The target was the hemerythrin-like domain-containing protein from Fusarium oxysporum.

Target sequence: MGVDLTKPLHVADTPGLETVELTPAMFEVFNRYAVRMDRYHQGFRRTWTMMVNACSSGMLPPRMSQSHFIDAGIRFTQEVTMHHDYEEAYLFPFLARRMPEFRKADKHNPATAELLRQHEVIHHGLGIVAEYLQACRRGTIDFQFSMLREKLDSFGTVLWTHLDQEVKTLGAENMKRYWKLEELDSFPM

Starting minibinder: MKLTIKIRSNLDDEEYDEQMSDILDEAERQAKANGLDPAFVYQKFLQVFYDNIGESQEVTLDDDE

Backbone model:
């Protein structure tokens, strides 16, 4: 007779509601921050898609001038940067108290979590896009859809993976592993 | 400390884009004027936008002295 191998590993320092089936009401509470994060991401997805579609077609969106398109791209880089700056300064340090998925390297743990490593790649890519579009706006470089597309493609897969993975990590099934129901009222998000 | 952002309702796509641009601009301007982190103010304004539509809103900052 073997040991029951279906039991989860004991993690004595996991404070959440392990193995408890969530009622619909409990699921909604545990899932609230995934919903909020996805809402913040909706604008990024919308603007990204608009830019890539324009680059693929070689045509500006209806009723949008090239100047407005360039400005929209610059604003995109600023908005994602501010979103990530907030996360790194306020949200992720709070979550990292319990959740290893949000921890960066320190003197006791040299590994940086995948979500934060993705931020580094995205930040670099946003910088490249912003520099190019700002040069186009100043008139020092001619705007070309192919140049913008190349820069978007350099980090686009990481961005979209990150937008999905961050929301999934904040999902109810993962959150219940780390947080008690009563702790979910006042997250900084 | 209290900051104010104007929130509009029933936005079409163009009005939505204008609102998002206004939120970014106001967060940067008001953060600078008050010695605050613009990323913090931006996040709080977005929070207010998604939670409230149709009138000016106050944003209370928990850690302002």
């Amino acid at each position: 007779m073997g040991v029951d191998l279906t039991k989860p590993l004991h993690v004595a320092d996991t404070p959440g509601l392990e193995t408890v089936e969530l009622t619909p009401a409990m699921f909604e509470v545990f899932n609230r921050y995934a919903v909020r994060m996805d809402r913040y991401h909706q604008g990024f997805r919308r603007t990204w898609t608009m830019m890539v579609n324009a680059c693929s077609s070689g045509m500006l969106p209806p009723r949008m001038s090239q100047s407005h398109f360039i400005d929209a791209g610059i604003r995109f880089t600023q908005e994602v940067t501010m979103h990530h700056d907030y996360e790194e300064a306020y949200l992720f340090p709070f979550l990292a108290r319990r959740m290893p998925e949000f921890r960066k390297a320190d003197k006791h743990n040299p590994a940086t979590a995948e979500l934060l490593r993705q931020h580094e790649v995205i930040h670099h890519g946003l910088g490249i896009v912003a520099e190019y579009l700002q040069a186009c706006r100043r008139g020092t470089i001619d705007f070309q859809f192919s140049m913008l597309r190349e820069k978007l493609d350099s980090f686009g897969t990481v961005l979209w993976t990150h937008l999905d993975q961050e929301v999934k990590t904040l999902g109810a099934e993962n959150m219940k592993r780390y947080w008690k129901l009563e702790e979910l009222d006042s997250f900084p998000m | 400390m209290k900051l104010t952002i104007k929130i509009r309702s029933n936005l079409d796509d163009e009005e939505y884009d204008e609102q998002m641009s206004d939120i970014l601009d106001e967060a940067e301007r008001q953060a600078k004027a008050n010695g605050l982190d613009p990323a913090f103010v931006y996040q709080k304004f977005l929070q207010v936008f998604y939670d409230n539509i149709g009138e000016s809103q106050e944003v209370t900052l928990d850690d302002d002295e």

All structures and effects on binding here are computed estimates, and none was measured.

## Trial 1

For D17T+L24E, predicted binding was far looser than for the reference, the best design so far and here the starting one. The variant could not be placed reliably. Binder Asp17 had formed a salt bridge with target Arg46, while Leu24 had rested against target Arg75, Gln78, Glu79 and Met82, where a new carboxylate might be repelled by Glu79.

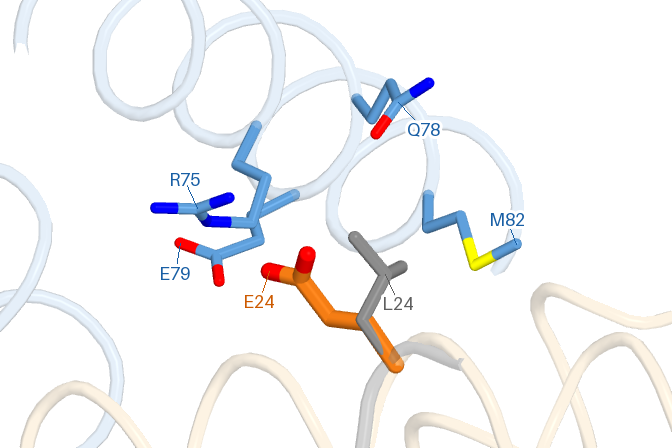
L24E, overlaid on the earlier pose near Arg75, Gln78, Glu79 and Met82, with the old side chain gray, the new one orange and target residues blue. In every panel, a dashed line is a polar contact in that particular model; only those that persist from model to model count as bonds in the text.

## Trial 2

D13V+E28D yielded a much looser binder in the prediction. Binder Val13 met target Arg46 more fully than Asp13 had, but Asp28, a methylene shorter than glutamate, no longer reached target Met82. That lost reach may have mattered.

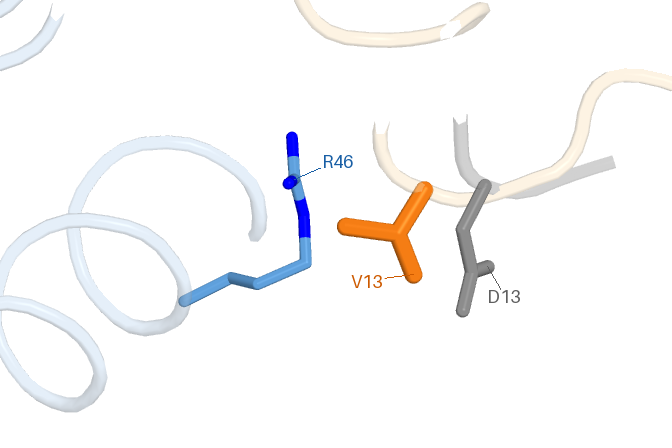
D13V beside target Arg46.

## Trial 3

With Q47Y+Y50R, predicted binding went down. Binder Tyr47 still touched target Met189 but lost the glutamine's hydrogen bond to its backbone. Arg50 only grazed target Arg39 and Tyr40, where the tyrosine ring had nestled, and brought positive charge toward an already positive patch.

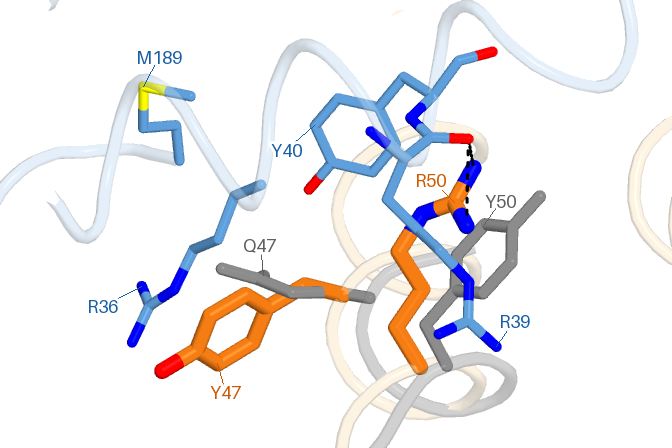
Q47Y+Y50R among target Arg36, Arg39, Tyr40 and Met189.

## Trial 4

D13N+D37E left the binder weaker, as modelled. Binder Asn13 gained a backbone hydrogen bond with target Arg46, but Glu37 lost the hydrogen bond Asp37 had made to target Tyr90. The shorter acid perhaps fitted this loop position better.

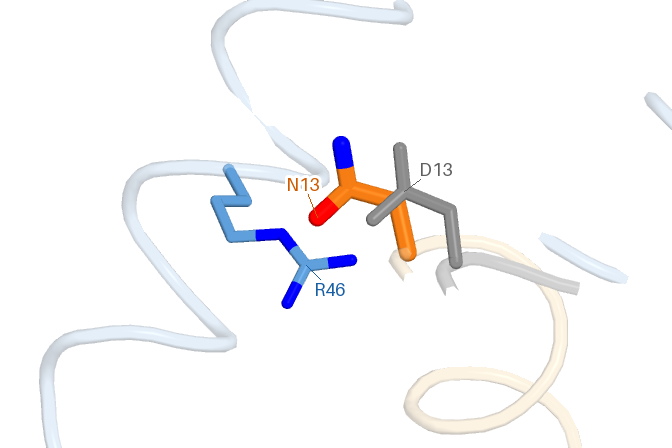
D13N beside target Arg46.

## Trial 5

L24R+Y42F was predicted to bind far more loosely. Binder Arg24 gained a hydrogen bond to target Gln78 and a salt bridge to Glu79, but left Arg75. Binder Phe42 kept target Met82 and lost Glu79. The new polar bonds may have been poor compensation for burying a charge.

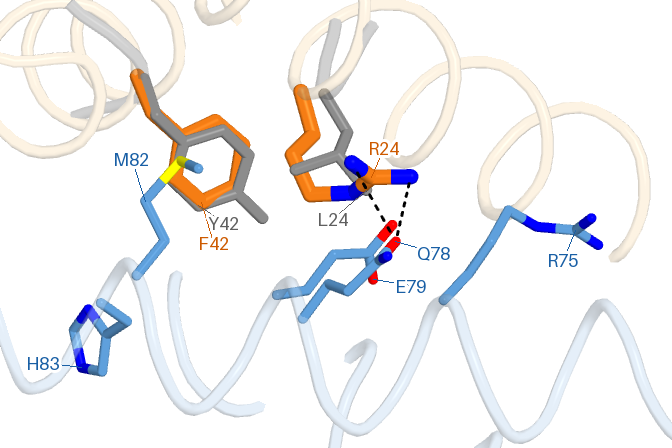
L24R+Y42F near target Arg75, Gln78, Glu79, Met82 and His83.

## Trial 6

Y16F+L24F gave a tighter predicted binder and became the reference. Binder Phe16, like the tyrosine, only brushed target Arg46. Phe24 kept the leucine's partners, and nearby Ser21 gained hydrogen bonds to target Arg75. A broad ring plausibly covered Met82 and the neighboring side-chain stems better, though neither swap was tested alone.

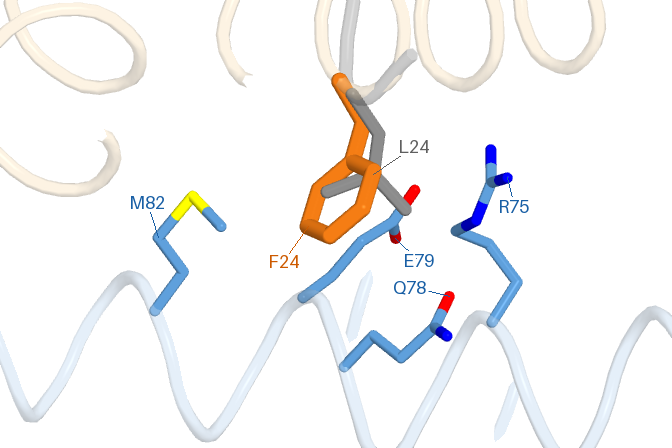
L24F against target Arg75, Gln78, Glu79 and Met82.

## Trial 7

With M20I+Q43G, predicted binding stayed about flat, so the reference stood. Binder Gly43 gave up the glutamine's hydrogen bond to target Tyr40 and most contact with Tyr86. Binder Ile20 and Tyr42 now engaged Tyr40, possibly offsetting the loss.

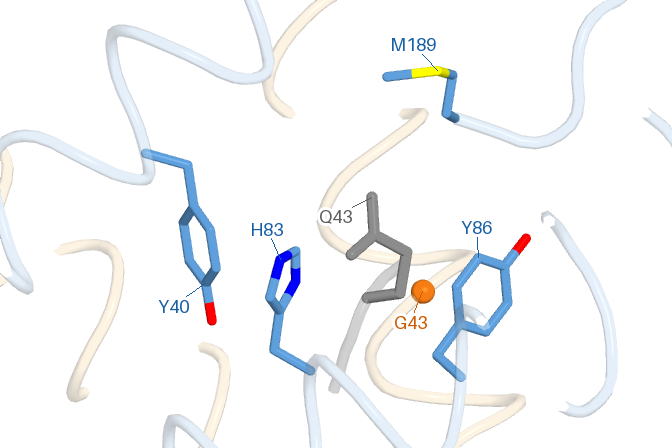
Q43G near target Tyr40, His83, Tyr86 and Met189.

## Trial 8

Q43F+Q47E left a weaker binder in the model. Binder Phe43 lay against target Tyr40, His83 and Tyr86 but lost the hydrogen bond to Tyr40. Glu47 kept the bond to the target Met189 backbone and added Pro188. Contacts broadened here while binder Asp37 eased away from target Tyr90, leaving no clear explanation.

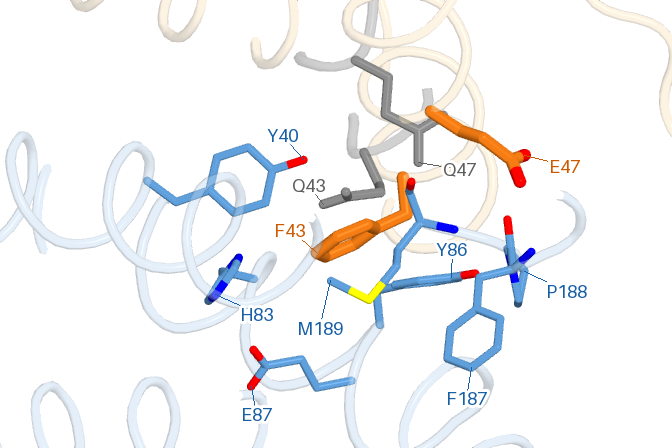
Q43F+Q47E among target Tyr40, His83, Tyr86, Glu87 and Phe187 to Met189.

## Trial 9

Q43G+Y50F was predicted to bind more tightly and became the reference. The pose shifted: binder Phe50 lay against target Arg36 and Arg39, where Tyr50 had met Arg39 and Tyr40, and binder Leu11, Asp13 and Phe16 also engaged Arg39. Since Q43G had brought no net gain alongside M20I, Phe50 may have contributed, perhaps with glycine making room for the shift.

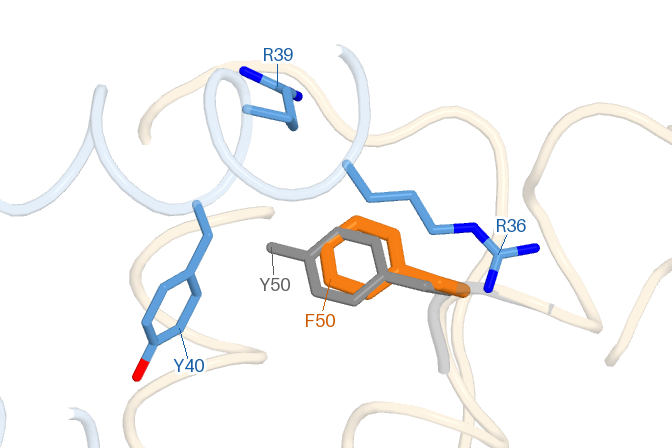
Y50F near target Arg36, Arg39 and Tyr40, with the old binder overlaid on the new pose.

## Trial 10

D13S+E55P yielded predicted binding about equal to the reference and was not kept. The pose moved, and binder Ser13 still touched target Arg46 without the aspartate's salt bridges to Arg39 and Arg46. Position 55 made no lasting contact either way. Those salt bridges therefore seemed dispensable.

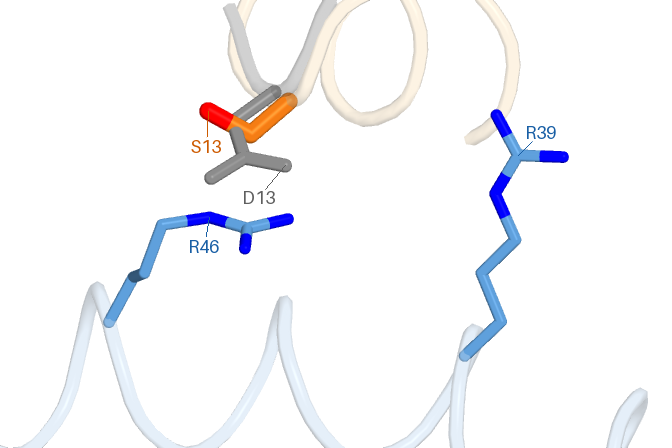
D13S near target Arg39 and Arg46.

## Trial 11

With D13Y+E28L, predicted binding dropped sharply, and no dependable pose emerged. Binder Asp13 had paired with target Arg39 and Arg46, and Glu28 had touched target Met82. Since serine was tolerated at 13, tyrosine's bulk or the loss of Glu28 seemed likelier causes than the missing charge at 13.

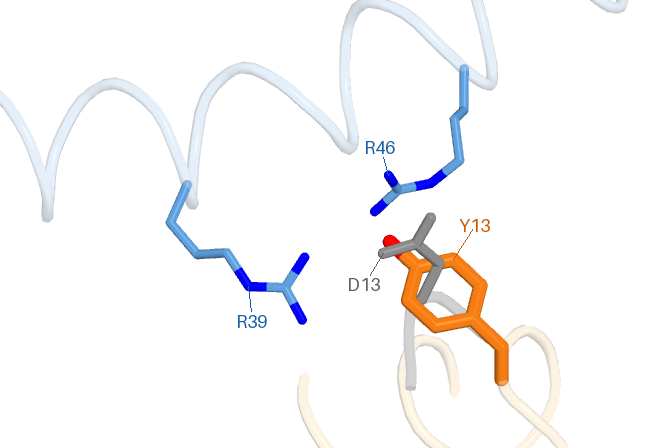
D13Y near target Arg39 and Arg46, overlaid on the earlier pose.

## Trial 12

L46S+Q47K made the binder stronger in the prediction and became the reference. Binder Ser46 kept the leucine's contact with target Tyr40 and added a hydrogen bond. Lys47, like glutamine, bonded to the target Phe187 backbone and lay along Pro188 and Met189, although its charge approached Arg36. The new bond to Tyr40, and closer contact between binder Asp37 and target Tyr90, may have outweighed that repulsion.

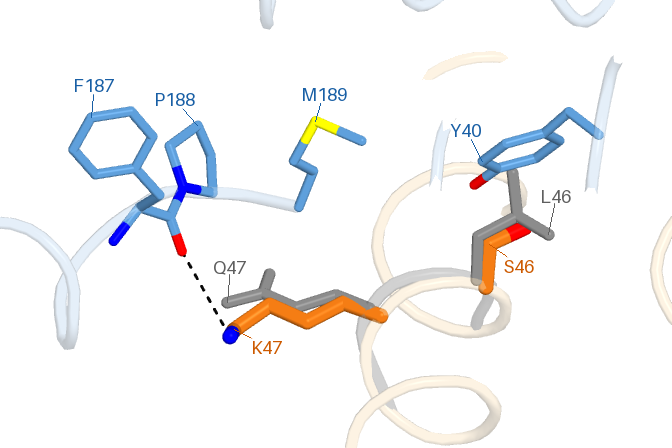
L46S+Q47K near target Tyr40, Phe187, Pro188 and Met189.

## Trial 13

For A39D+D51S, modelled binding was far looser. Binder Ala39 had fitted against target Asp85 and Tyr86, so Asp39 put like charges together. Binder Ser51 lost the aspartate's salt bridge to target Arg36. Either electrostatic change could have been costly.

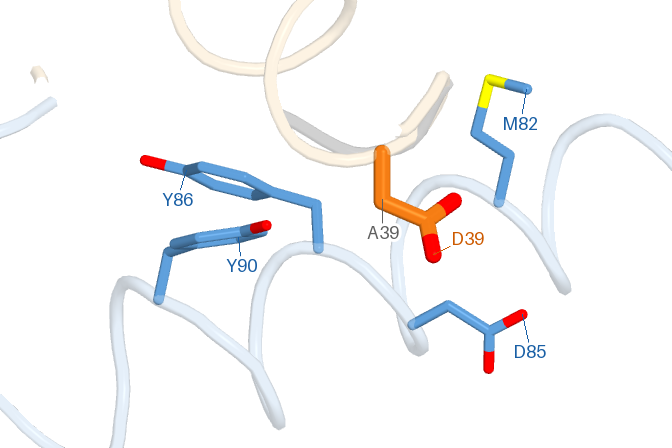
A39D near target Met82, Asp85, Tyr86 and Tyr90.

## Trial 14

D17T+F50W produced a looser predicted binder. Binder Thr17 reduced the salt bridge with target Arg46 to a hydrogen bond. Trp50 kept the phenylalanine's contacts with target Arg36, Arg39 and Tyr40 and added a hydrogen bond to Tyr40. The lost charge pair or the larger ring may have been responsible.

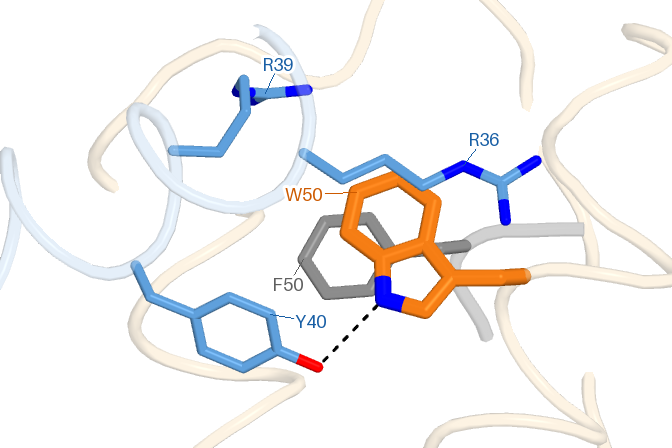
F50W against target Arg36, Arg39 and Tyr40.

## Trial 15

With M1V+V48A, predicted binding hardly changed, and the reference stayed. Neither binder position held a persistent target contact before or after, which fitted the outcome.

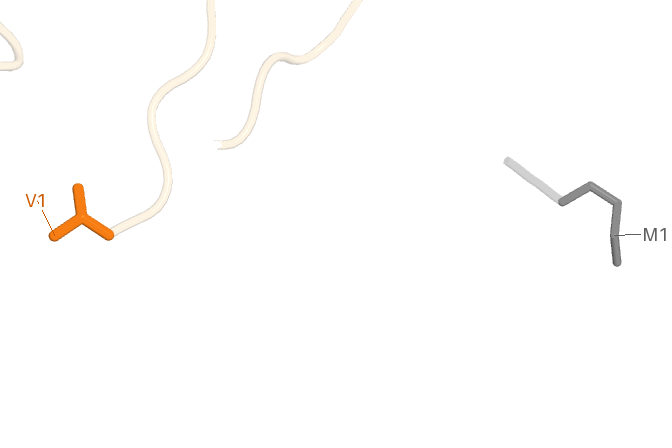
M1V, with the old binder overlaid on the new pose and no target residue close enough to draw.

## Trial 16

D13N+S46P left the binder far weaker, as computed. Binder Asn13 lost the salt bridge to target Arg46, and Pro46 lost the hydrogen bond to target Tyr40. Proline may also have distorted the second helix, since binder Asp37, just before it, let go of target Tyr90.

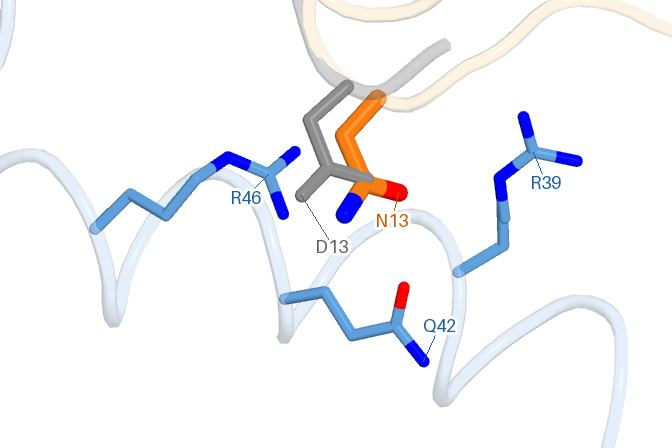
D13N near target Arg39, Gln42 and Arg46.

## Trial 17

D13N+K47D was predicted to bind far more loosely, with no trustworthy pose. Binder Asp13 had paired with target Arg46, and Lys47 had stretched along target Phe187 to Met189. Aspartate was perhaps too short for that role, though Asn13 could have shared the blame.

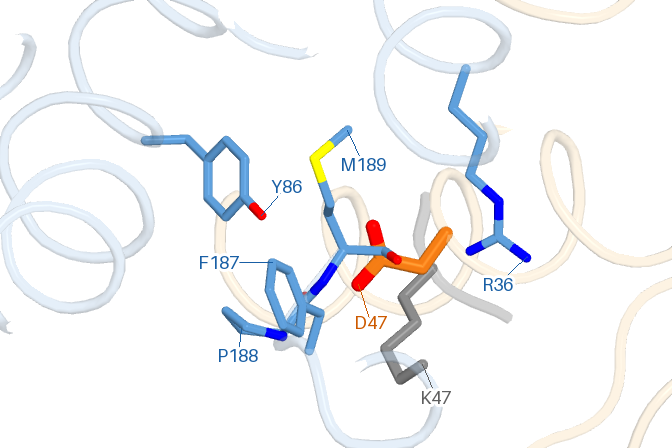
K47D near target Arg36, Tyr86, Phe187, Pro188 and Met189, overlaid on the earlier pose.

## What the target wants

The best design came from trial 12 and carried Y16F+L24F+Q43G+L46S+Q47K+Y50F. It was predicted to bind far better than the start, with a confidently modelled interface.

Final sequence: MKLTIKIRSNLDDEEFDEQMSDIFDEAERQAKANGLDPAFVYGKFSKVFFDNIGESQEVTLDDDE

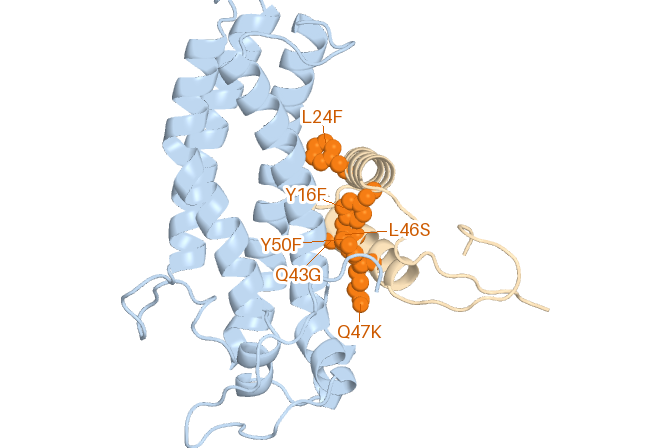
The final complex, with the target pale blue, the binder pale orange and side chains differing from the start as orange spheres.

Because swaps came in pairs, preferences at single positions remain inferences. The predictions favored phenylalanine at binder position 24, over target Arg75 to Met82, and at 50 and 16, around target Arg39. They favored keeping acids opposite arginines: binder Asp17 with target Arg46, Asp51 with Arg36, and the untested Asp25 with Arg75. Binder Asp13 could give way to serine.

Around target Tyr40 and Tyr86, the favored binder combined small residues, Ala39, Gly43 and hydrogen-bonding Ser46, with the ring of Tyr42. Reach appeared to matter elsewhere, with long binder side chains at 28 for target Met82 and at 47 for the target's C-terminal loop, but short Asp37 for Tyr90.

The predictions argued against charge at binder position 24, arginine at 50, an acid at 39 facing target Asp85, and proline within the second helix. Extra contacts alone did not reliably improve predicted binding.